# Nanobody contacts on a Priestia RelE/ParE family toxin

A single tryptophan, one helical turn from a tyrosine, marks this site on a type II toxin-antitoxin system RelE/ParE family toxin from Priestia. The binder was a 112-residue nanobody (VHH). All structures and binding outcomes here were computed, and none was measured.

Target sequence: MLEILYYADSRGCQPVLDWVKEMKKYEPAVWRKFYQLQIMLMENGQLIQQGKIKRDDIKKLKGTDDIWQLRVKDDRVLCFYYANEAIVFTNHFRKKQNSTPQSEIDRAENRKEEYEAKKSLNPTQSNS

Starting nanobody: EVQLVESGGGLVQAGGSLRLSCVASGIDFSLITMAWYRQPPGNERDWVATIRLRSTNYADSVKGRFTVSRDNAKNTLYLQMNSLEPEDTATYYCWDQLNVIWGQGTLVTVSS

This is the structural model for those sequences.
Amino acid sequence: MLEILYYADSRGCQPVLDWVKEMKKYEPAVWRKFYQLQIMLMENGQLIQQGKIKRDDIKKLKGTDDIWQLRVKDDRVLCFYYANEAIVFTNHFRKKQNSTPQSEIDRAENRKEEYEAKKSLNPTQSNS
Amino acid sequence: EVQLVESGGGLVQAGGSLRLSCVASGIDFSLITMAWYRQPPGNERDWVATIRLRSTNYADSVKGRFTVSRDNAKNTLYLQMNSLEPEDTATYYCWDQLNVIWGQGTLVTVSS
Repeated sequence: MLEILYYADSRGCQPVLDWVKEMKKYEPAVWRKFYQLQIMLMENGQLIQQGKIKRDDIKKLKGTDDIWQLRVKDDRVLCFYYANEAIVFTNHFRKKQNSTPQSEIDRAENRKEEYEAKKSLNPTQSNS
Repeated sequence: EVQLVESGGGLVQAGGSLRLSCVASGIDFSLITMAWYRQPPGNERDWVATIRLRSTNYADSVKGRFTVSRDNAKNTLYLQMNSLEPEDTATYYCWDQLNVIWGQGTLVTVSS
């Protein structure tokens, strides 16, 4: 079972978790879809990473440093696999075009690099 | 449907100990990330401790005095609080990250 983690900046702000709280309050259909995707990833995320389970709403973004995208209704959530034991959600955006904006990919890759650097220095660190 | 119920709060003298419980219902206890927060009178909620699938973490103010643990068979989260000080006086809440839900809180009062 994969662990679900949310990226936190140096002040402890968690943009994806904050978005989840807003969705539960104001857009419950979006929240329910993301809730179900989290369960799917916890149970089957390694098989999805390996391409053994395929879903229309989860894909690896080509040409990136292994960034994955979830489709949550009209919203998108970017994430990465960490140490084959966890999935870390980095950022979210509302889809306005067919392709993922490069600025959101860059944000995800920067947050991935930051996250991996912190774990290298302090591997038991929580991101609560 | 999903509910978290805290218990075990009360009045305790400084230096004493108290164990809080948070019982989850309406869900499988596959809760991966749970946390304890506290709200001192007239203040905002402060993070206390987090338990994850493979780790625990604590606020600096409680390290070495508080221990978070869980019993998955009983769907229960615990907070063992030792060496209590008056500054620990607060309503204590448990938090379920996946379900985005708070418990109702249990009051801890530490007298000098």

Numbering is sequential along each chain and follows no antibody scheme. Every substitution was made in the nanobody, on the parent sequence, meaning the best design up to that round.

At the start, the nanobody's CDR3 loop lay against target helices bearing Lys21, Lys24, Tyr35 and Gln38. CDR2 met target strand residues Glu3, Leu5 and Glu85, while CDR1 touched target Met1.

## The Tyr35 helix and the target's tail

Round 1 put tyrosine in place of Leu53 and methionine in place of Leu98. One would expect this variant to bind more weakly than the parent sequence, which was retained. Tyr53 reached target Met1, and CDR2 gained hydrogen bonds to target Glu3. Met98 kept leucine's contacts with target Tyr35 and Gln38, adding Ile39 and a backbone hydrogen bond to Trp31. However, the nanobody's Val100 lost its backbone hydrogen bond to target Lys24, which may have outweighed the gains.

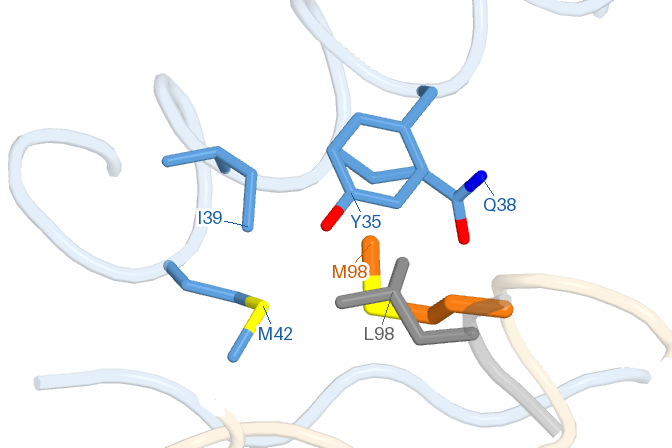
Methionine in place of Leu98 near target Tyr35, Gln38, Ile39 and Met42, with the old side chain gray, the new one orange and target residues blue. Here and below, any dashes link polar atoms that lie close in one sampled model; the text goes by what most predictions agree on, which may be fewer bonds.

In round 2, as a result of glutamine in place of Asn57 and methionine in place of Leu98, predicted affinity fell sharply. Gln57 gave up asparagine's contact with target Ser126, and the pose shifted. Met98 made the same contacts as in round 1, and the bond from Val100 to target Lys24 vanished again. The repetition suggested that the longer methionine disturbed the neighboring CDR3 backbone.

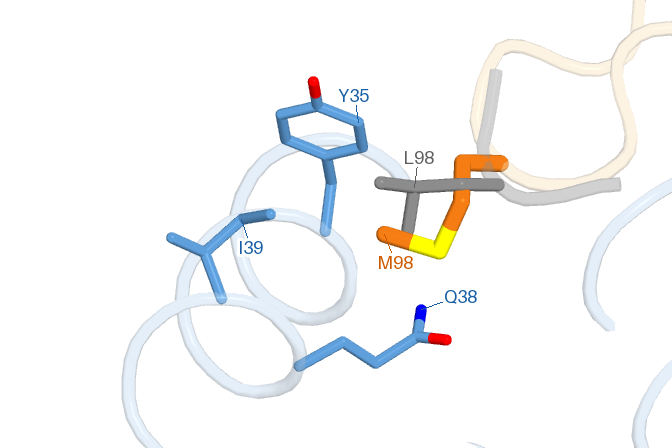
Methionine in place of Leu98 beside target Tyr35, Gln38 and Ile39.

In round 3, with leucine in place of Met34 and aspartate in place of Asn57, modelled binding was improved, and both substitutions entered the parent sequence. Position 34 had no lasting target contact before or after, and Asp57 let go of Ser126 in the target's C-terminal tail. The contacts did not explain the gain, though they suggested that touching Ser126 was dispensable.

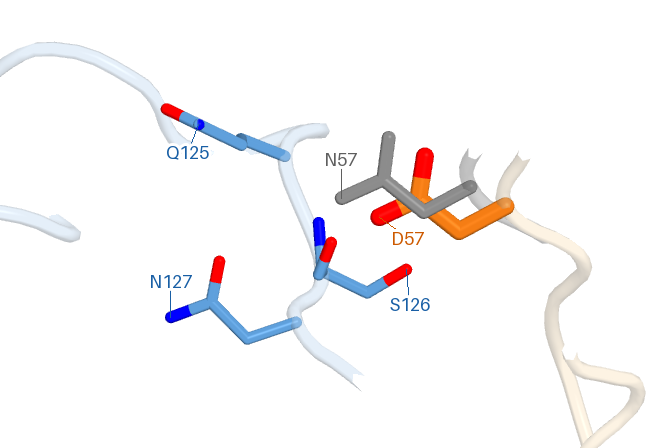
Aspartate in place of Asn57 near target Gln125, Ser126 and Asn127.

## The lysine helix and the Leu5 strand

Relative to the parent sequence, round 4's tyrosine in place of Asp57 and glutamate in place of Val100 made the predicted interaction much weaker. No reliable pose emerged. Asp57 had made no regular contact, whereas Val100 had rested against target Lys21 and Lys24. Glutamate might seem a natural partner for lysines, but their long hydrocarbon stems also offer a nonpolar surface that valine may have suited better. The tyrosine could have contributed too.

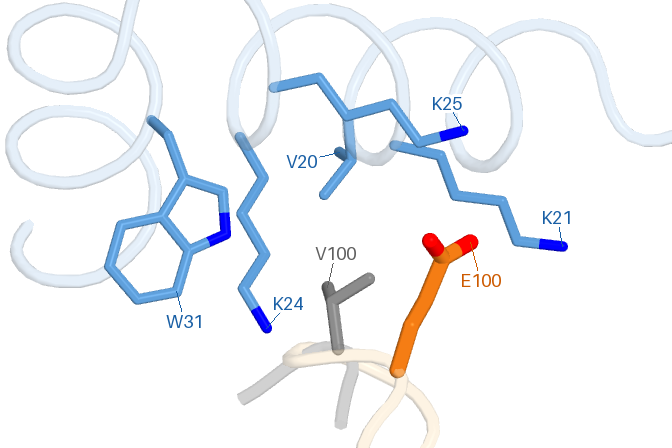
Glutamate in place of Val100 among target Val20, Lys21, Lys24, Lys25 and Trp31.

Round 5 placed glycine at Arg52 in CDR2 and isoleucine at Leu98 in CDR3, greatly weakening computed binding. Arg52 had lain across target Glu3 and Leu5, while glycine only grazed Glu3. Ile98 still met target Tyr35 and Gln38. New CDR2 hydrogen bonds to target Glu3, and a contact from Val100 to target Trp31, did not compensate. Removing arginine's long side chain was the likelier cause.

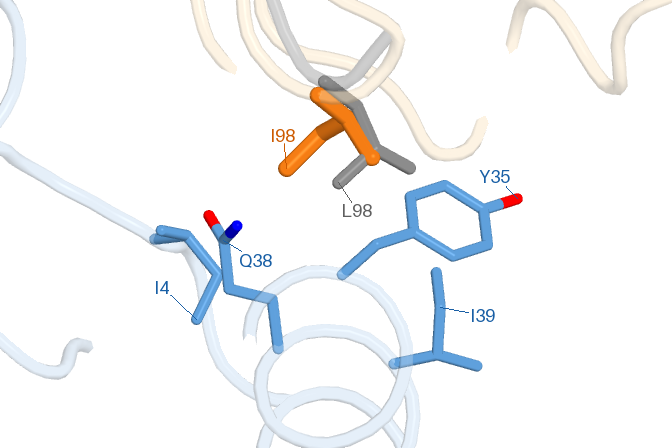
Isoleucine in place of Leu98 near target Ile4, Tyr35, Gln38 and Ile39.

Here is what asparagine in place of Arg52 and leucine in place of Val100 did in round 6: they lowered predicted affinity steeply. The complex could not be placed with confidence, so no new contacts could be read. Asparagine may have been too short to cover target Leu5, or leucine too bulky beside the target lysines.

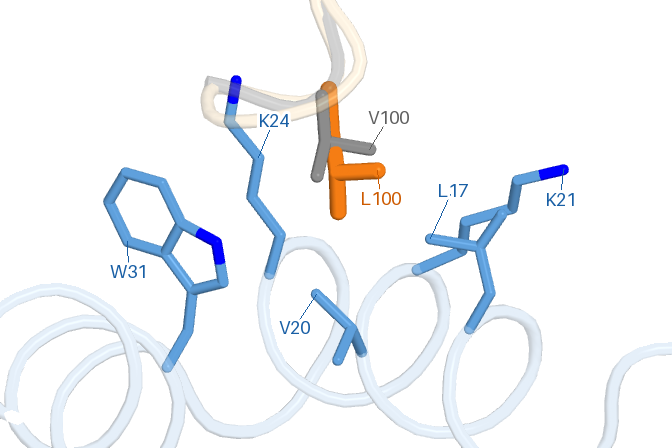
Leucine in place of Val100, laid onto the earlier design's pose, with target Leu17, Val20, Lys21, Lys24 and Trp31.

Round 7 tried methionine in place of Arg52 and tyrosine in place of Leu98. One would expect this variant to bind far more weakly than the parent sequence. Its pose was also unresolved. Methionine kept much of arginine's length without its charge or hydrogen-bond donors, and tyrosine brought a large ring to where leucine had fitted against target Tyr35 and Gln38. Either change could have been responsible.

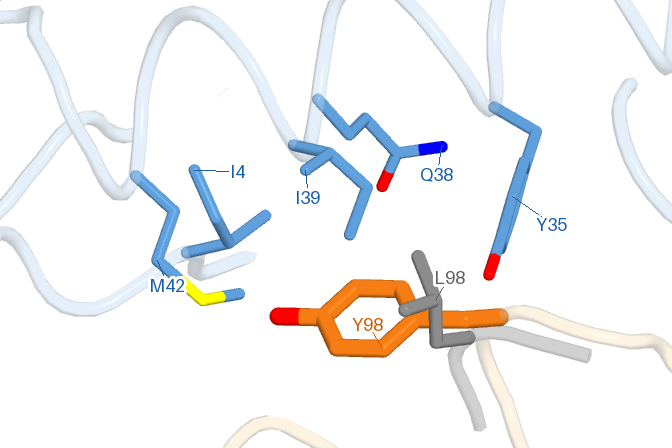
Tyrosine in place of Leu98 near target Ile4, Tyr35, Gln38, Ile39 and Met42.

## The surface around Glu85 and Tyr6

In round 8, as a result of leucine in place of Arg54 and phenylalanine in place of Gln97, expected affinity dropped heavily. No dependable pose remained. Arg54 had hydrogen-bonded to the target backbone at Met1 and Glu85, which leucine's side chain cannot do. Gln97 had leaned on target Tyr6, where a rigid ring may have fitted poorly.

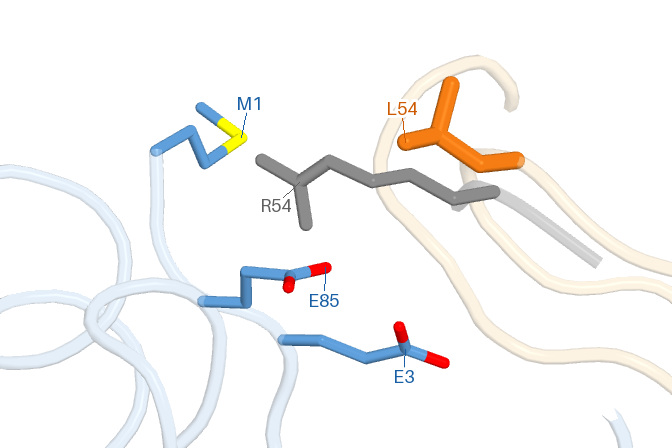
Leucine in place of Arg54, laid onto the earlier design's pose, with target Met1, Glu3 and Glu85.

Under round 9's tyrosine in place of Thr50 and methionine in place of Gln97, predicted binding was severely impaired. Tyr50 brushed target Gln14, whereas threonine had stayed clear of the target. Met97 preserved glutamine's contact with target Tyr6. These small differences did not account for so large a loss.

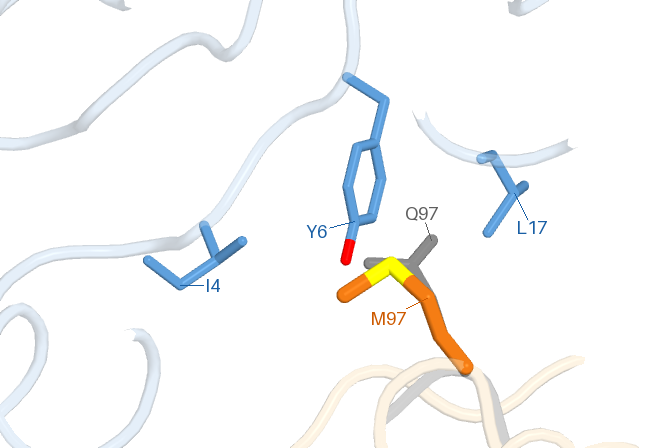
Methionine in place of Gln97 beside target Ile4, Tyr6 and Leu17.

Relative to the parent sequence, round 10's asparagines in place of Asp28 and Asp57 made the modelled interaction neither clearly stronger nor weaker, and they were not adopted. Neither aspartate had held a contact. Asn28 only skimmed target Tyr35, and Asn57 target Thr124. Negative charge apparently mattered little at these peripheral positions, unless the two effects cancelled.

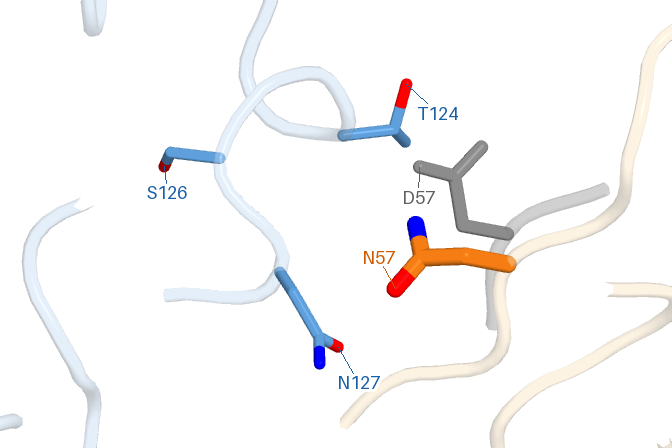
Asparagine in place of Asp57 near target Thr124, Ser126 and Asn127.

Round 11 changed CDR3 alone, with tyrosine in place of Gln97 and isoleucine in place of Leu98, and markedly weakened predicted binding. The original residues had met target Tyr6, Tyr35 and Gln38, but the variant had no trustworthy pose. Isoleucine had maintained its contacts in round 5, and an aromatic residue at 97 had accompanied a lost pose in round 8. Suspicion therefore leaned toward the tyrosine.

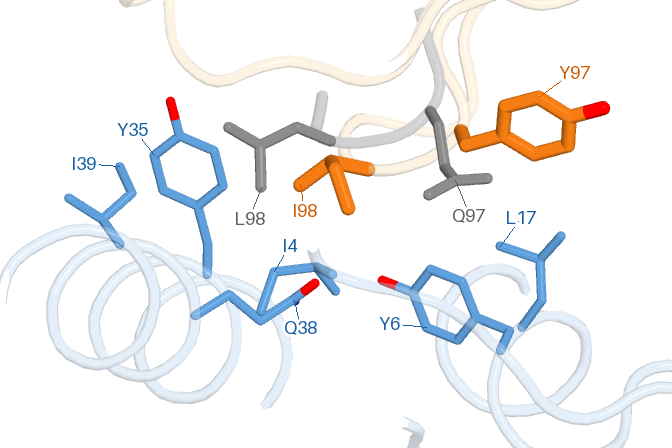
Tyrosine in place of Gln97 and isoleucine in place of Leu98, with target Ile4, Tyr6, Leu17, Tyr35, Gln38 and Ile39.

## Met1, the Ile39 patch and the Glu3 strand

Here is what tyrosines in place of Leu31 and Leu53, with tryptophan in place of Asp57, did in round 12: they cut computed affinity drastically. The docking arrangement became uncertain. Both leucines had touched target Met1, and Leu53 also Glu3, while Asp57 had been free. Adding three aromatic side chains may have crowded this edge of the site, though none could be singled out.

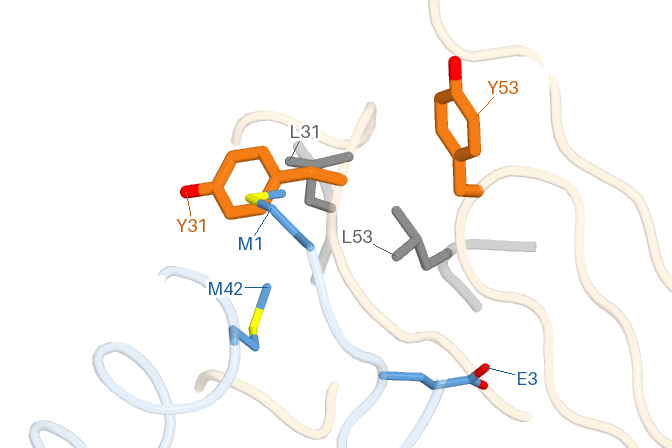
Tyrosines in place of Leu31 and Leu53 near target Met1, Glu3 and Met42.

Round 13 put leucine in place of both Asp28 and Ile32 in CDR1. One would expect this variant to bind more tightly, and it became the parent sequence. Leu28 settled against target Ile39, which aspartate had not engaged, while position 32 remained out of steady contact. The nanobody's Asn99 also regained a hydrogen bond to target Tyr35 seen in the starting design. Covering a hydrophobic patch plausibly helped, although Leu28 was never tested alone.

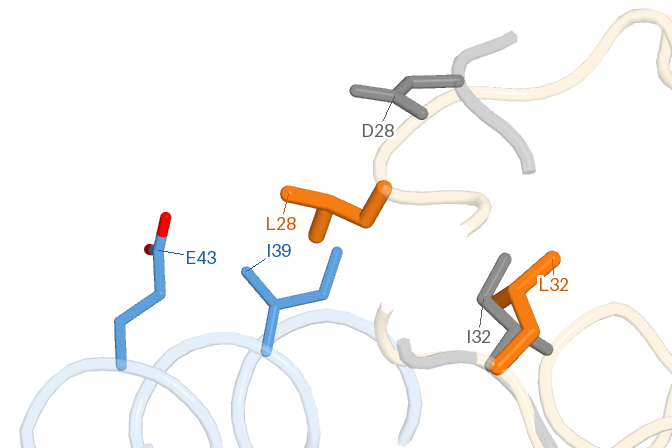
Leucines in place of Asp28 and Ile32, with the old binder laid onto the new pose beside target Ile39 and Glu43.

In round 14, as a result of lysine in place of Arg54, arginine in place of Tyr58 and serine in place of Asn99, predicted affinity decreased. Lys54 formed a salt bridge with target Glu85 but lacked arginine's hydrogen bonds to target Met1, Glu3 and Glu85. The shorter Ser99 kept its backbone bond to target Lys24 and lost the bond to Tyr35. Leu28 also left target Ile39, while position 58 made no contact either way. Retaining charge and polarity seemed insufficient without the original reach and geometry.

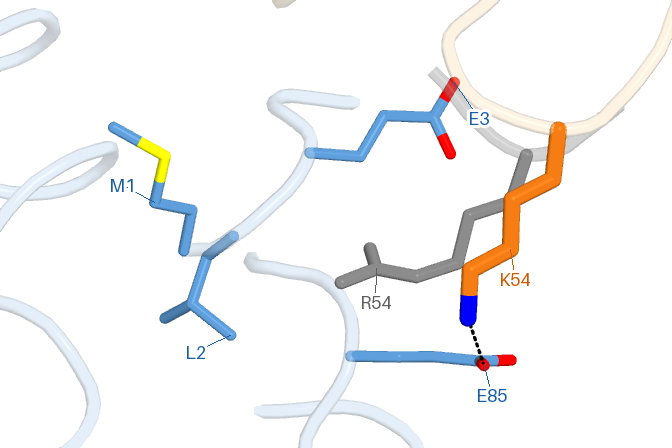
Lysine in place of Arg54 near target Met1, Leu2, Glu3 and Glu85.

Under round 15's lysine in place of Ile27 and tyrosine in place of Leu53, modelled binding was roughly preserved, and the parent sequence stood. Lys27 lost only faint contacts with target Tyr35 and Ile39. Tyr53 traded leucine's contact and backbone bond with target Glu3 for contact with Met1, while the nanobody's Ser55 picked up a backbone bond to Glu3. Tyrosine thus appeared tolerable here, pointing toward its companion substitutions in rounds 1 and 12.

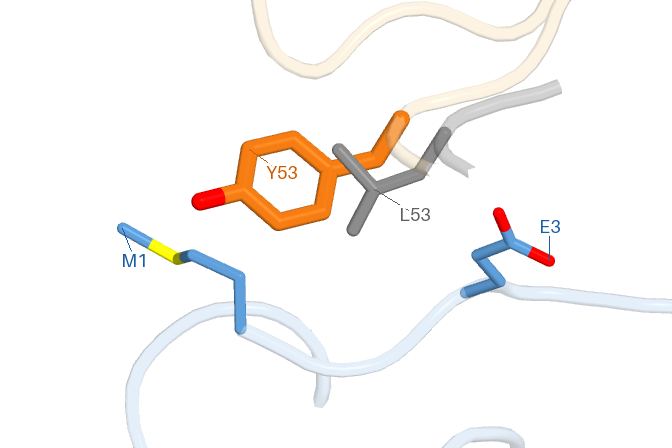
Tyrosine in place of Leu53 beside target Met1 and Glu3.

Relative to the parent sequence, round 16's valine in place of Leu53, leucine in place of Asp57 and serine in place of Ile101 made the predicted interaction stronger. All three were carried forward. Val53 kept the contact and backbone bond with target Glu3, and Leu57, like aspartate, merely brushed the target's tail. Ser101 hydrogen-bonded to target Lys24, which isoleucine had only grazed. The nanobody's Leu28 and Leu98 both reached target Met42, although Arg54 lost its bond to the target's Glu85 backbone. The serine bond and wider hydrophobic contact were plausible contributors.

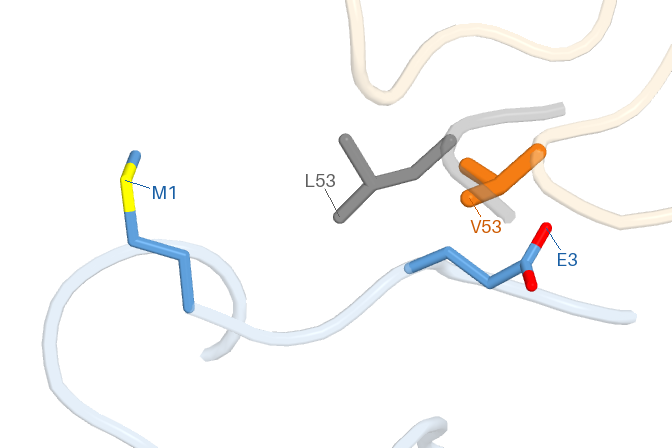
Valine in place of Leu53 beside target Met1 and Glu3.

Round 17 altered CDR2, with isoleucine in place of Val53 and glutamate in place of Arg54, and weakened expected binding. Ile53 still touched target Glu3 but lost the backbone hydrogen bond. Arg54 had formed salt bridges with target Glu3 and Glu85, whereas Glu54 held no contact. Repulsion between the new carboxylate and these acidic residues was the likeliest explanation.

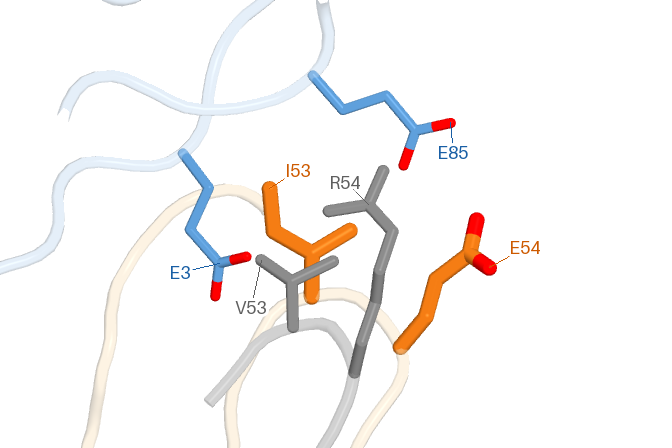
Isoleucine in place of Val53 and glutamate in place of Arg54, with target Glu3 and Glu85.

## The whole interface

The best design came from round 16, carrying Leu28, Leu32, Leu34, Val53, Leu57 and Ser101 as its substitutions. It was predicted to bind far better than the starting nanobody, with a confidently modelled interface.

Final nanobody: EVQLVESGGGLVQAGGSLRLSCVASGILFSLLTLAWYRQPPGNERDWVATIRVRSTLYADSVKGRFTVSRDNAKNTLYLQMNSLEPEDTATYYCWDQLNVSWGQGTLVTVSS

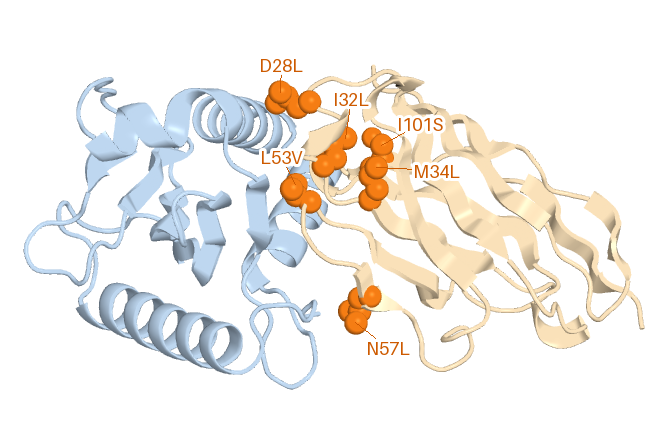
The final complex, with the target pale blue, the nanobody pale orange and side chains that differ from the start as orange spheres.

The predictions favored aliphatic side chains over the target's Ile39 and Met42 patch, supplied by the nanobody's Ile27, Leu28, Leu31 and Leu98. Leu98 also covered target Tyr35 and Gln38. Along the target's lysine helix, they favored compact Val100, backbone bonds from Asn99 and Val100 to Lys24, and a small hydrogen-bonding residue at 101. Asn99 additionally reached target Tyr35, and Gln97 lay against target Tyr6 and Leu17. Trp95 met target Lys21 but was never varied.

At the target's strands, the predictions favored two CDR2 arginines. Arg52 covered target Leu5 and bonded to the Asn127 backbone, despite a like charge nearby at Lys119. Arg54 paired with target Glu3 and Glu85. Between the arginines, Val53 held a backbone bond to Glu3, while position 57 appeared to need no firm contact.

Because substitutions always came in groups, the cautions are inferences. The predictions argued against replacing either arginine, especially with an acid at 54, against aromatic residues at 97 or 98, and against CDR3 changes that cost the backbone bond from Val100 to target Lys24.